# Tuning a nanobody against a LysR family regulator

The target is a LysR family transcriptional regulator from Sinomonas, possibly just one domain of it.

Target sequence: MSAEHWGTVGNMVHLSGIRAFVAVAKYGSTIDAAAELGFTQSAISRQVADFERYVGTNLFGRRQGGMRLNAAGRDVLPAAVEILRLADSIAARPAAQGLPAGLPKAQNLRQ

Starting nanobody, numbered sequentially along the chain: QVQLVESGGGLVQAGGSLRLSCTASGRTSSIFEMAWFRQAPGKEREFLATVTYLFDTAYYMDSVKGRFTISRDKGKNTVYLQMDSLKPEDTAVYYCTAALSGSSDDDYWGQGTQVTVSS

Predicted starting complex, target first:
Amino acid sequence: MSAEHWGTVGNMVHLSGIRAFVAVAKYGSTIDAAAELGFTQSAISRQVADFERYVGTNLFGRRQGGMRLNAAGRDVLPAAVEILRLADSIAARPAAQGLPAGLPKAQNLRQ
Amino acid sequence: QVQLVESGGGLVQAGGSLRLSCTASGRTSSIFEMAWFRQAPGKEREFLATVTYLFDTAYYMDSVKGRFTISRDKGKNTVYLQMDSLKPEDTAVYYCTAALSGSSDDDYWGQGTQVTVSS
């Protein structure tokens, strides 16, 4: 963990930007990514641009009819996918673990 | 370095099918993406379809969506293009390409295979 500058507003990364980047990489266009994520194309384009600003470089190159990862995008993609996997795992946590650690699981106990 | 060899081209009647293959050799562990392009006489090269190794999912241009299917054999570093419902407009030289992970933007290209669709 870097203890120095987490939370700096100008360098904040949003999960929406990471999801937009990964979806465009996976589906090959902002139109298809938008359909998959339930956003407008313009929203996906803004979210990708925000992520590129965070990374500090463009992540896609030109291609007929669509978008294609450039070398930087190919370097970044594995980490972006892992961030999303970890973020999604938080939402999938079993509920009810608010009781003291080391006691029976929250769904039984008492205890 | 990566070398790409396409095969499976030939002459086919309109409405017919062909399956193209592209086998990669060399430093294949770095391959991130493989794609198919084509170039008809007098036209610019046209991107058709791609598959990324990370997602193992495909993206298609509208002109071939529903008729062409890209797939790969992970064990052989081979990508395929199944082409169904072929039209005379599909006549072209078909090229396989590979993009590698890392900092290079250069693609590797095969020599191409001719597909001719007679009406």

All structures and binding effects here come from computer prediction rather than laboratory measurement.

## T57I/A99V

The binder's T57, in CDR2, grazes the target's K26, while A99 in CDR3 rests against target R74. Is T57I/A99V worth synthesizing for tighter binding?

No, it is predicted to bind worse, and the starting design stays. The candidate has no reliable pose. Valine may crowd R74, but either mutation could be responsible.

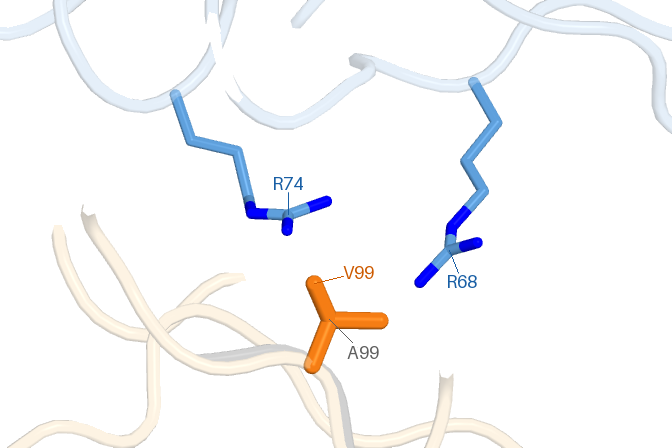
A99V, overlaid on the earlier design's pose near R68 and R74, with the old side chain gray, the new one orange and target residues blue. Dashes in these pictures mark polar contacts in a single prediction; the discussion ignores those that don't recur across predictions.

## T57S

T57S alone removes a methyl group from the threonine beside target K26. Does it retain, exceed or fall short of the starting design's binding?

It exceeds it in the prediction and becomes the best design so far. Serine touches K26 just as lightly, so the contacts leave the gain unexplained.

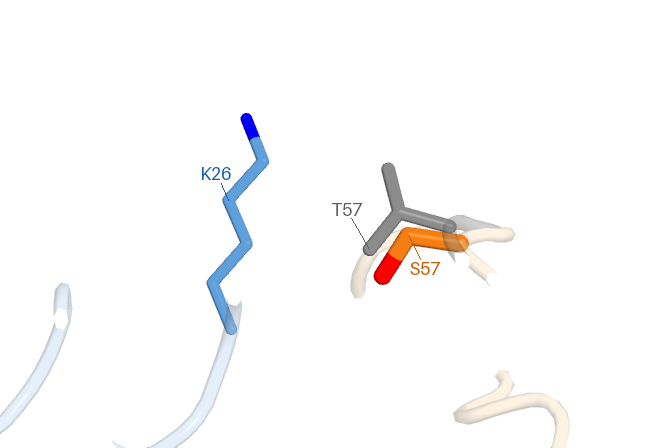
T57S beside the target's K26.

## F32E/T50E

F32 in CDR1 lies against the target's L69, R74 and L77, and T50 in CDR2 brushes target R63. Does F32E/T50E lose affinity?

Yes, the predicted loss is large, and both mutations are dropped. No convincing pose emerges. Although arginines are nearby, burying a carboxylate against leucines is probably costly, and E50 may contribute too.

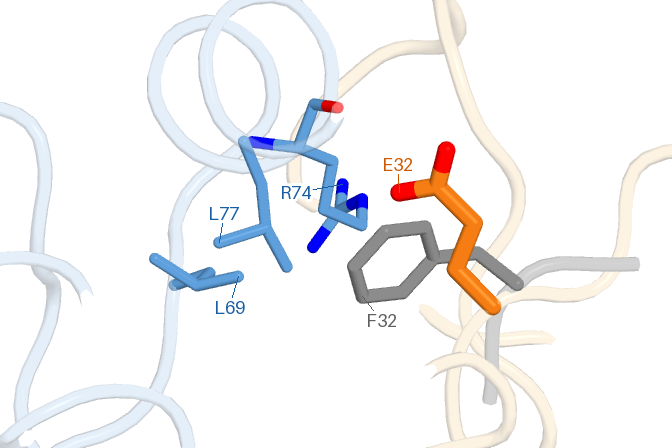
F32E with target residues L69, R74 and L77.

## E33D

E33 in CDR1 forms salt bridges with the target's R63 and R68. Is the shorter acid, E33D, worth making?

Probably not: predicted binding looks unchanged, so E33 stays for now. D33 finds no steady partner, and the pose shifts, costing framework residues R45 and F47 their contacts with target R63 and Q64. Those interactions seem less essential than they look.

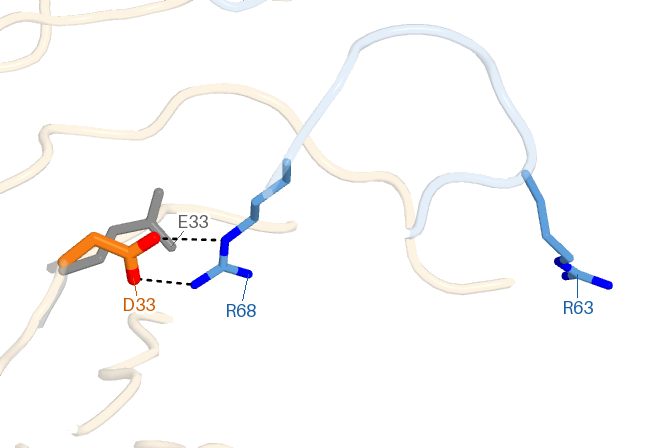
E33D with the target's R63 and R68.

## T52I/S101T/D105E

T52 in CDR2 has no steady contact. In CDR3, S101 skims target D75, and D105 hydrogen-bonds to the backbone of target A71. How does T52I/S101T/D105E compare with the best design so far?

Its modelled binding is stronger, and all three mutations carry forward. E105 keeps the hydrogen bond and adds packing against target N70 and A71. I52 just reaches target A25 and L77, while T101 still skims D75. Some neighboring contacts come and go; extra packing may explain the gain, but no mutation is isolated.

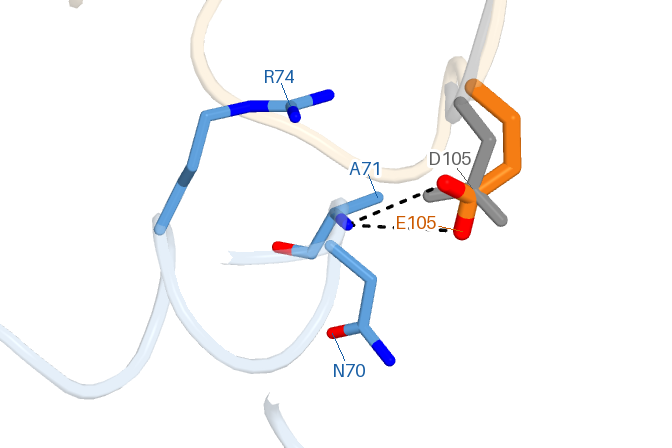
D105E with target residues N70, A71 and R74.

## L54W/S57Q/S103M

L54 in CDR2 sits on the target's helical L77, P78 and V81. S57 grazes target K26, and S103 in CDR3 grazes target A71 and D75. Does enlarging all three, as L54W/S57Q/S103M, cost affinity?

Yes, predicted affinity falls, and the candidate is set aside. W54 covers the same residues as leucine, Q57 leans on K26, and M103 remains marginal. The binder's Y59 loses target Y27, suggesting that added bulk disturbs the fit.

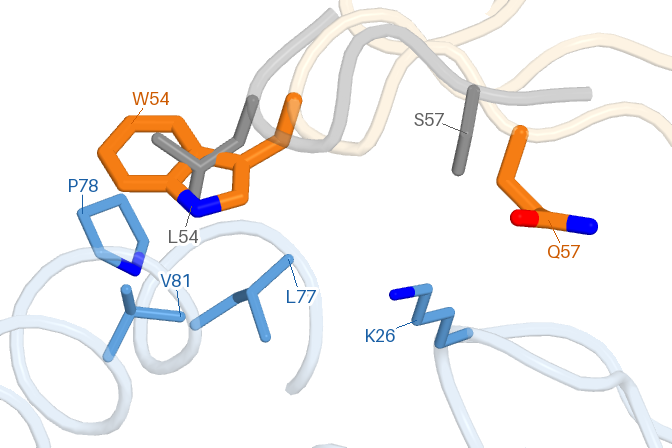
L54W and S57Q with target residues K26, L77, P78 and V81.

## F32E/E105A

F32 still covers target L69, R74 and L77, while E105 holds target N70 and A71. Would F32E/E105A be worth synthesizing?

No, it is expected to bind far worse and is discarded, with no dependable pose. Alanine removes most of E105's side chain, but F32E has now appeared in two steep declines, making that charge the leading suspect.

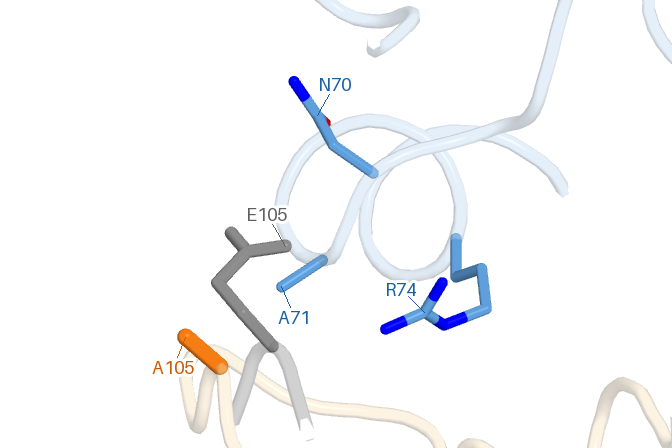
E105A with the target's N70, A71 and R74.

## E33D/L54I

E33 bridges target R63 and R68, and L54 contacts target L77, P78 and V81. Does E33D/L54I match, beat or trail the best design so far?

It beats it in the model, and both mutations are kept. D33 retains the R68 salt bridge and I54 keeps leucine's partners. The binder's F55 gains target V81 and Y59 gains target K26, though framework contacts with target R63 and Q64 disappear. Isoleucine may seat CDR2 better, but E33D's earlier neutral result came in a different background, so credit remains shared.

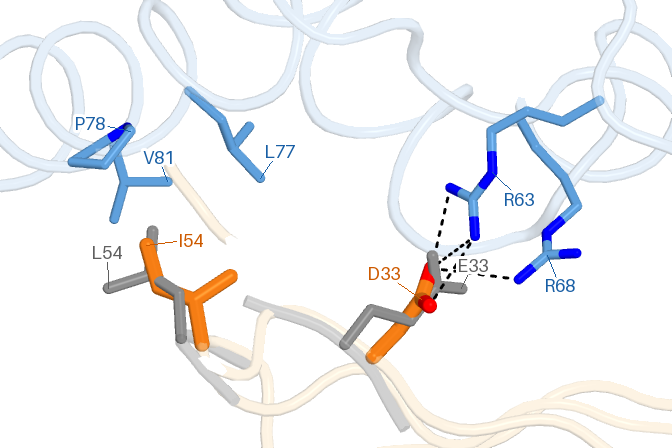
L54I and E33D with target residues R63, R68, L77, P78 and V81.

## F32V

F32V replaces the ring that meets target L69, R74 and L77 with a small hydrophobic branch. Is affinity lost?

No, computed affinity is preserved, though without a gain F32 stays. Valine contacts only R74, so the ring's reach to the leucines appears dispensable.

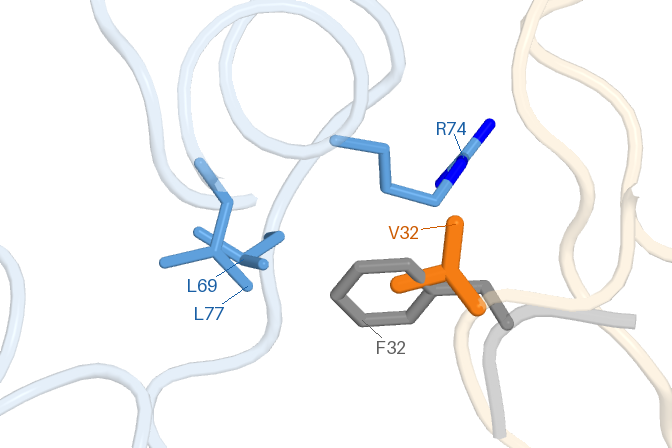
F32V with the target's L69, R74 and L77.

## F32V/A99G

Now the same trimming of F32 is paired with removing A99's methyl group, which presses on target R74. Is F32V/A99G worth making?

Yes, likely so: predicted binding improves, and this becomes the best design so far. V32 contacts R74, while G99 scarcely does. The binder's D33 gains a salt bridge to R74, and T101 and D106 gain hydrogen bonds to target D75 and the A71 backbone, respectively. A few contacts go, including binder L100's backbone bond to R74.

Since F32V alone was neutral, A99G makes the difference, at least alongside valine. It probably gives R74 room to settle among the binder's acids.

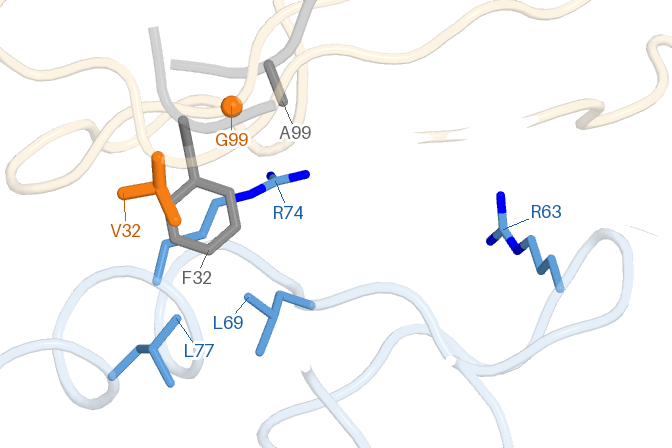
F32V and A99G with target residues R63, L69, R74 and L77.

## G99D/D107S

G99 lightly touches target R74, and D107 in CDR3 forms salt bridges with target R68 and R74. Does moving the charge, through G99D/D107S, retain, exceed or fall short of current binding?

It is predicted to fall short and is not adopted. D99 bridges target R63, R68 and R74, and S107 hydrogen-bonds to R63, but the binder's D33 loses R74 and F37 loses R68. Filling the space at 99, or removing D107's charge, may outweigh the new bridges.

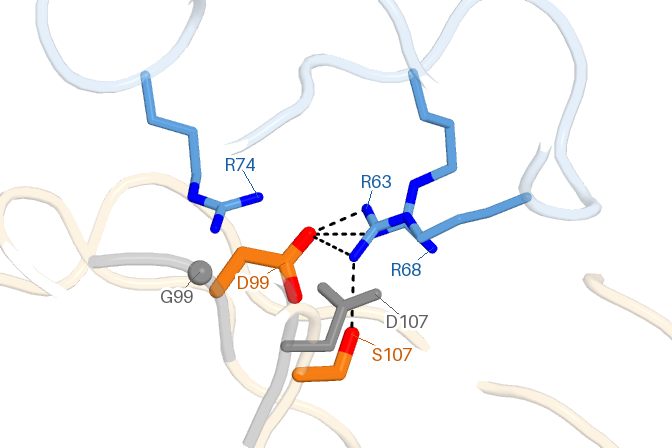
G99D and D107S with the target's R63, R68 and R74.

## Y59L/T97S/S103D

Y59 in CDR2 lies on target Y27 and G28 and hydrogen-bonds to the target's M67 backbone. In CDR3, T97 brushes target R68, and S103 brushes target A71 and D75. Does Y59L/T97S/S103D lose affinity?

Yes, modelled affinity drops, so none is kept. L59 contacts target K26, Y27 and G28 without the hydrogen bond. S97 bonds to R68, but binder D106 loses its bond to A71. D103 sits near the like-charged D75, one possible cause among several.

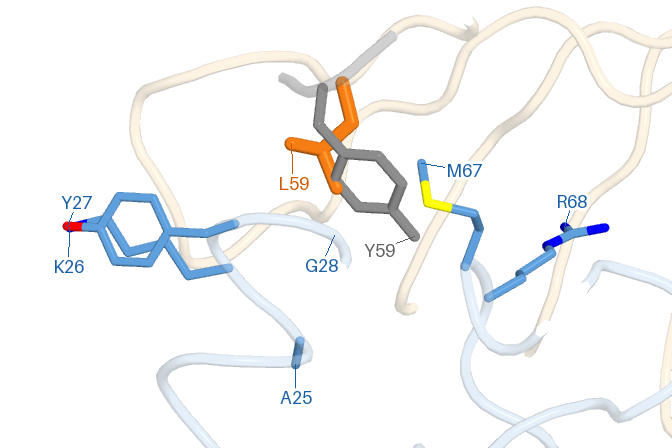
Y59L with target residues A25 to G28, M67 and R68.

## F55S

F55 in CDR2 nestles among the target's helical V22, A25, K26, L77 and V81. Is F55S worth synthesizing?

No, weaker binding is predicted, and F55 stays. Serine only grazes K26. This single mutation suggests that covering the largely hydrophobic patch matters, and a small polar group cannot do it.

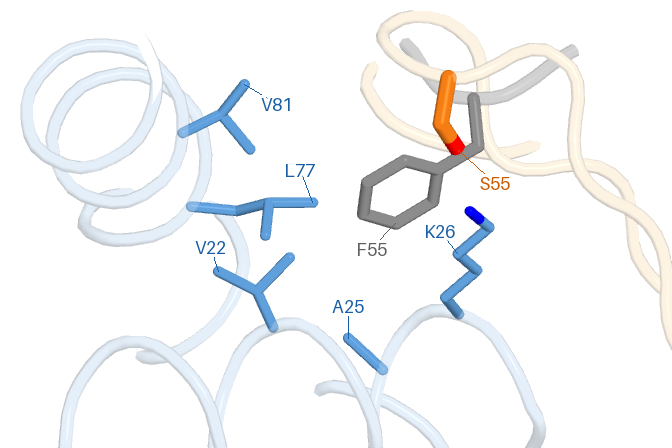
F55S with target residues V22, A25, K26, L77 and V81.

## Y59E

Y59E puts an acid where tyrosine meets target Y27, G28 and the M67 backbone. Does binding hold, rise or fall?

It holds in the prediction, leaving the best design so far in place. E59 keeps only the packing on Y27 and approaches the target's like-charged D32. A new hydrogen bond from binder T97 to target R68 might compensate, but tyrosine's own bond seems optional.

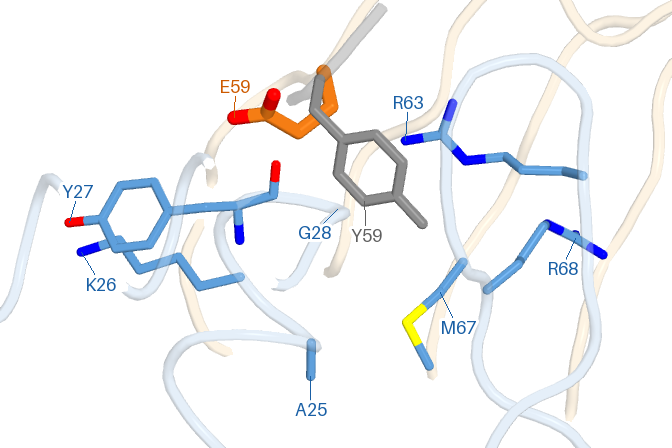
Y59E with target residues A25 to G28, R63, M67 and R68.

## D33N/I54V/S57L

D33 bridges target R68 and R74, I54 rests on target L77 and V81, and S57 skims target K26. Does D33N/I54V/S57L give up affinity?

Yes, a great deal by prediction, and it is dropped. No pose is trustworthy. Neutralizing D33 plausibly hurts, though reduced packing at 54 or bulk at 57 could too.

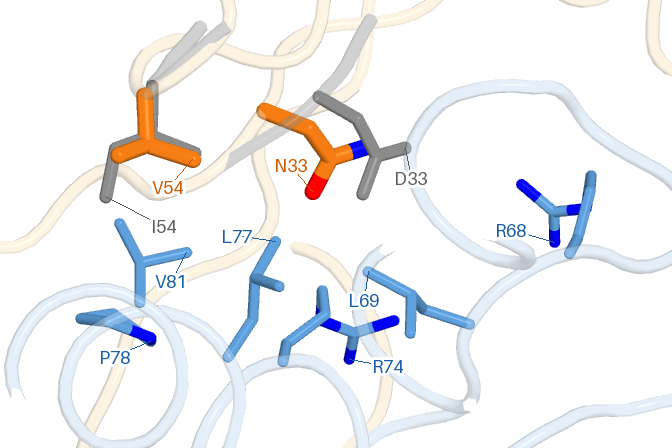
I54V and D33N with target residues R68, L69, R74, L77, P78 and V81.

## T101S

T101 hydrogen-bonds to the target's D75. Is returning to serine, T101S, worth the effort?

Probably not, since computed binding is about the same; T101 remains. S101 only brushes target R74 and D75, implying that the hydrogen bond contributes little.

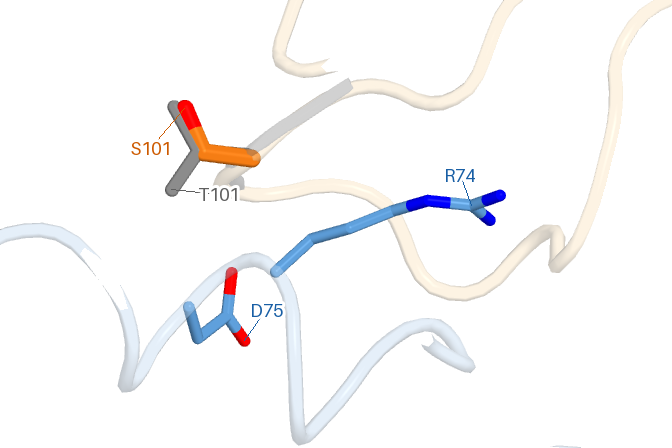
T101S with the target's R74 and D75.

## I52N/S57G/Y59S

I52 grazes target A25 and L77, S57 grazes target K26, and Y59 meets target Y27, G28 and M67. How does I52N/S57G/Y59S measure up to the best design so far?

It falls far short in predicted binding and is set aside. N52 only skims target L69 and L77, G57 has no steady contact, and S59 hardly reaches Y27 and G28. Together they probably leave CDR2 too little packing surface and too much flexibility.

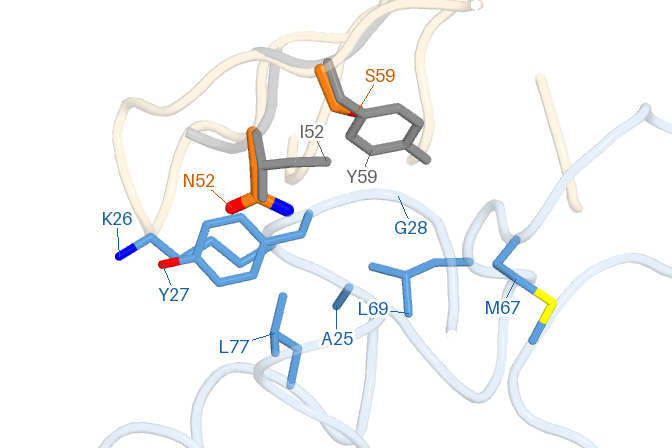
Y59S and I52N with target residues A25 to G28, M67, L69 and L77.

## I52Y/I54Y

I52 lightly meets target A25 and L77, and I54 lies on target L77 and V81. Does introducing two rings, I52Y/I54Y, lose affinity?

Yes, predicted affinity declines, and both isoleucines stay. Y52 reaches target L69 and Y54 adds target P78, but the binder's F55 loses V81. The rings may nudge it off its patch.

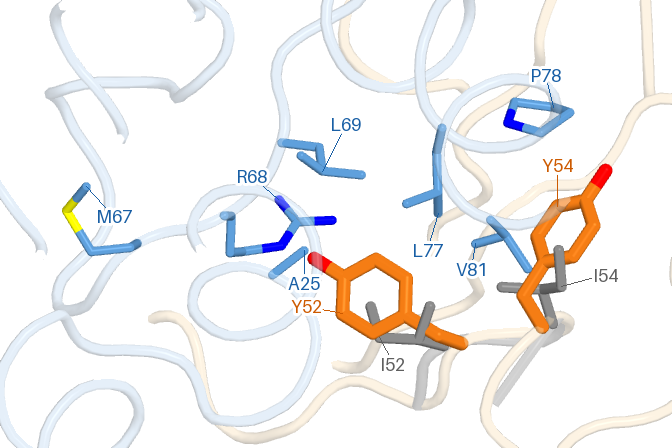
I54Y and I52Y with target residues A25, M67, R68, L69, L77, P78 and V81.

## What the predictions favor

The best design overall carries F32V/E33D/T52I/L54I/T57S/A99G/S101T/D105E. It is predicted to bind far better than the start, with a confidently modelled interface.

Final sequence: QVQLVESGGGLVQAGGSLRLSCTASGRTSSIVDMAWFRQAPGKEREFLATVIYIFDSAYYMDSVKGRFTISRDKGKNTVYLQMDSLKPEDTAVYYCTAGLTGSSEDDYWGQGTQVTVSS

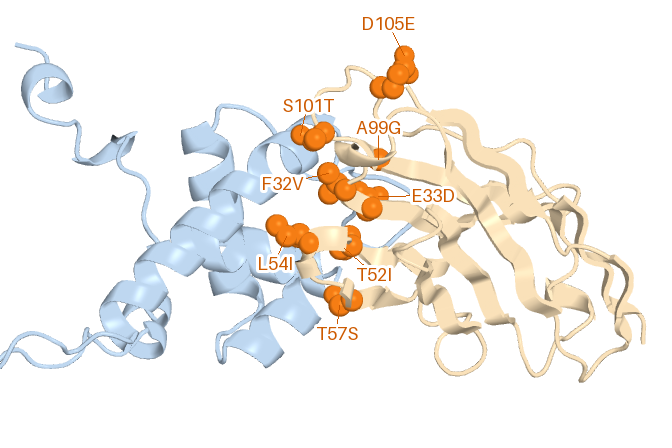
The final complex, with the target pale blue, the binder pale orange and side chains that differ from the start as orange spheres.

The predictions favor hydrophobic cover on the target's helical patch around V22, A25, L77 and V81, supplied by the binder's F55 and a compact I54. They also favor acids at binder positions 33 and 107 facing target R68 and R74, with glycine at 99 leaving room and valine at 32 alongside. Framework F37 and F47 flank R68, while CDR3 hydrogen-bonds to the target's A71, R74 and D75.

Serine suits binder position 57, while 59 tolerates glutamate and 101 serine. Avoid a small polar residue at 55. Judging less certainly from combined mutations, also avoid an acid at 32, neutralizing 33 or 107, larger residues at 57 or 99, big rings at 52 and 54, and shrinking several CDR2 side chains at once.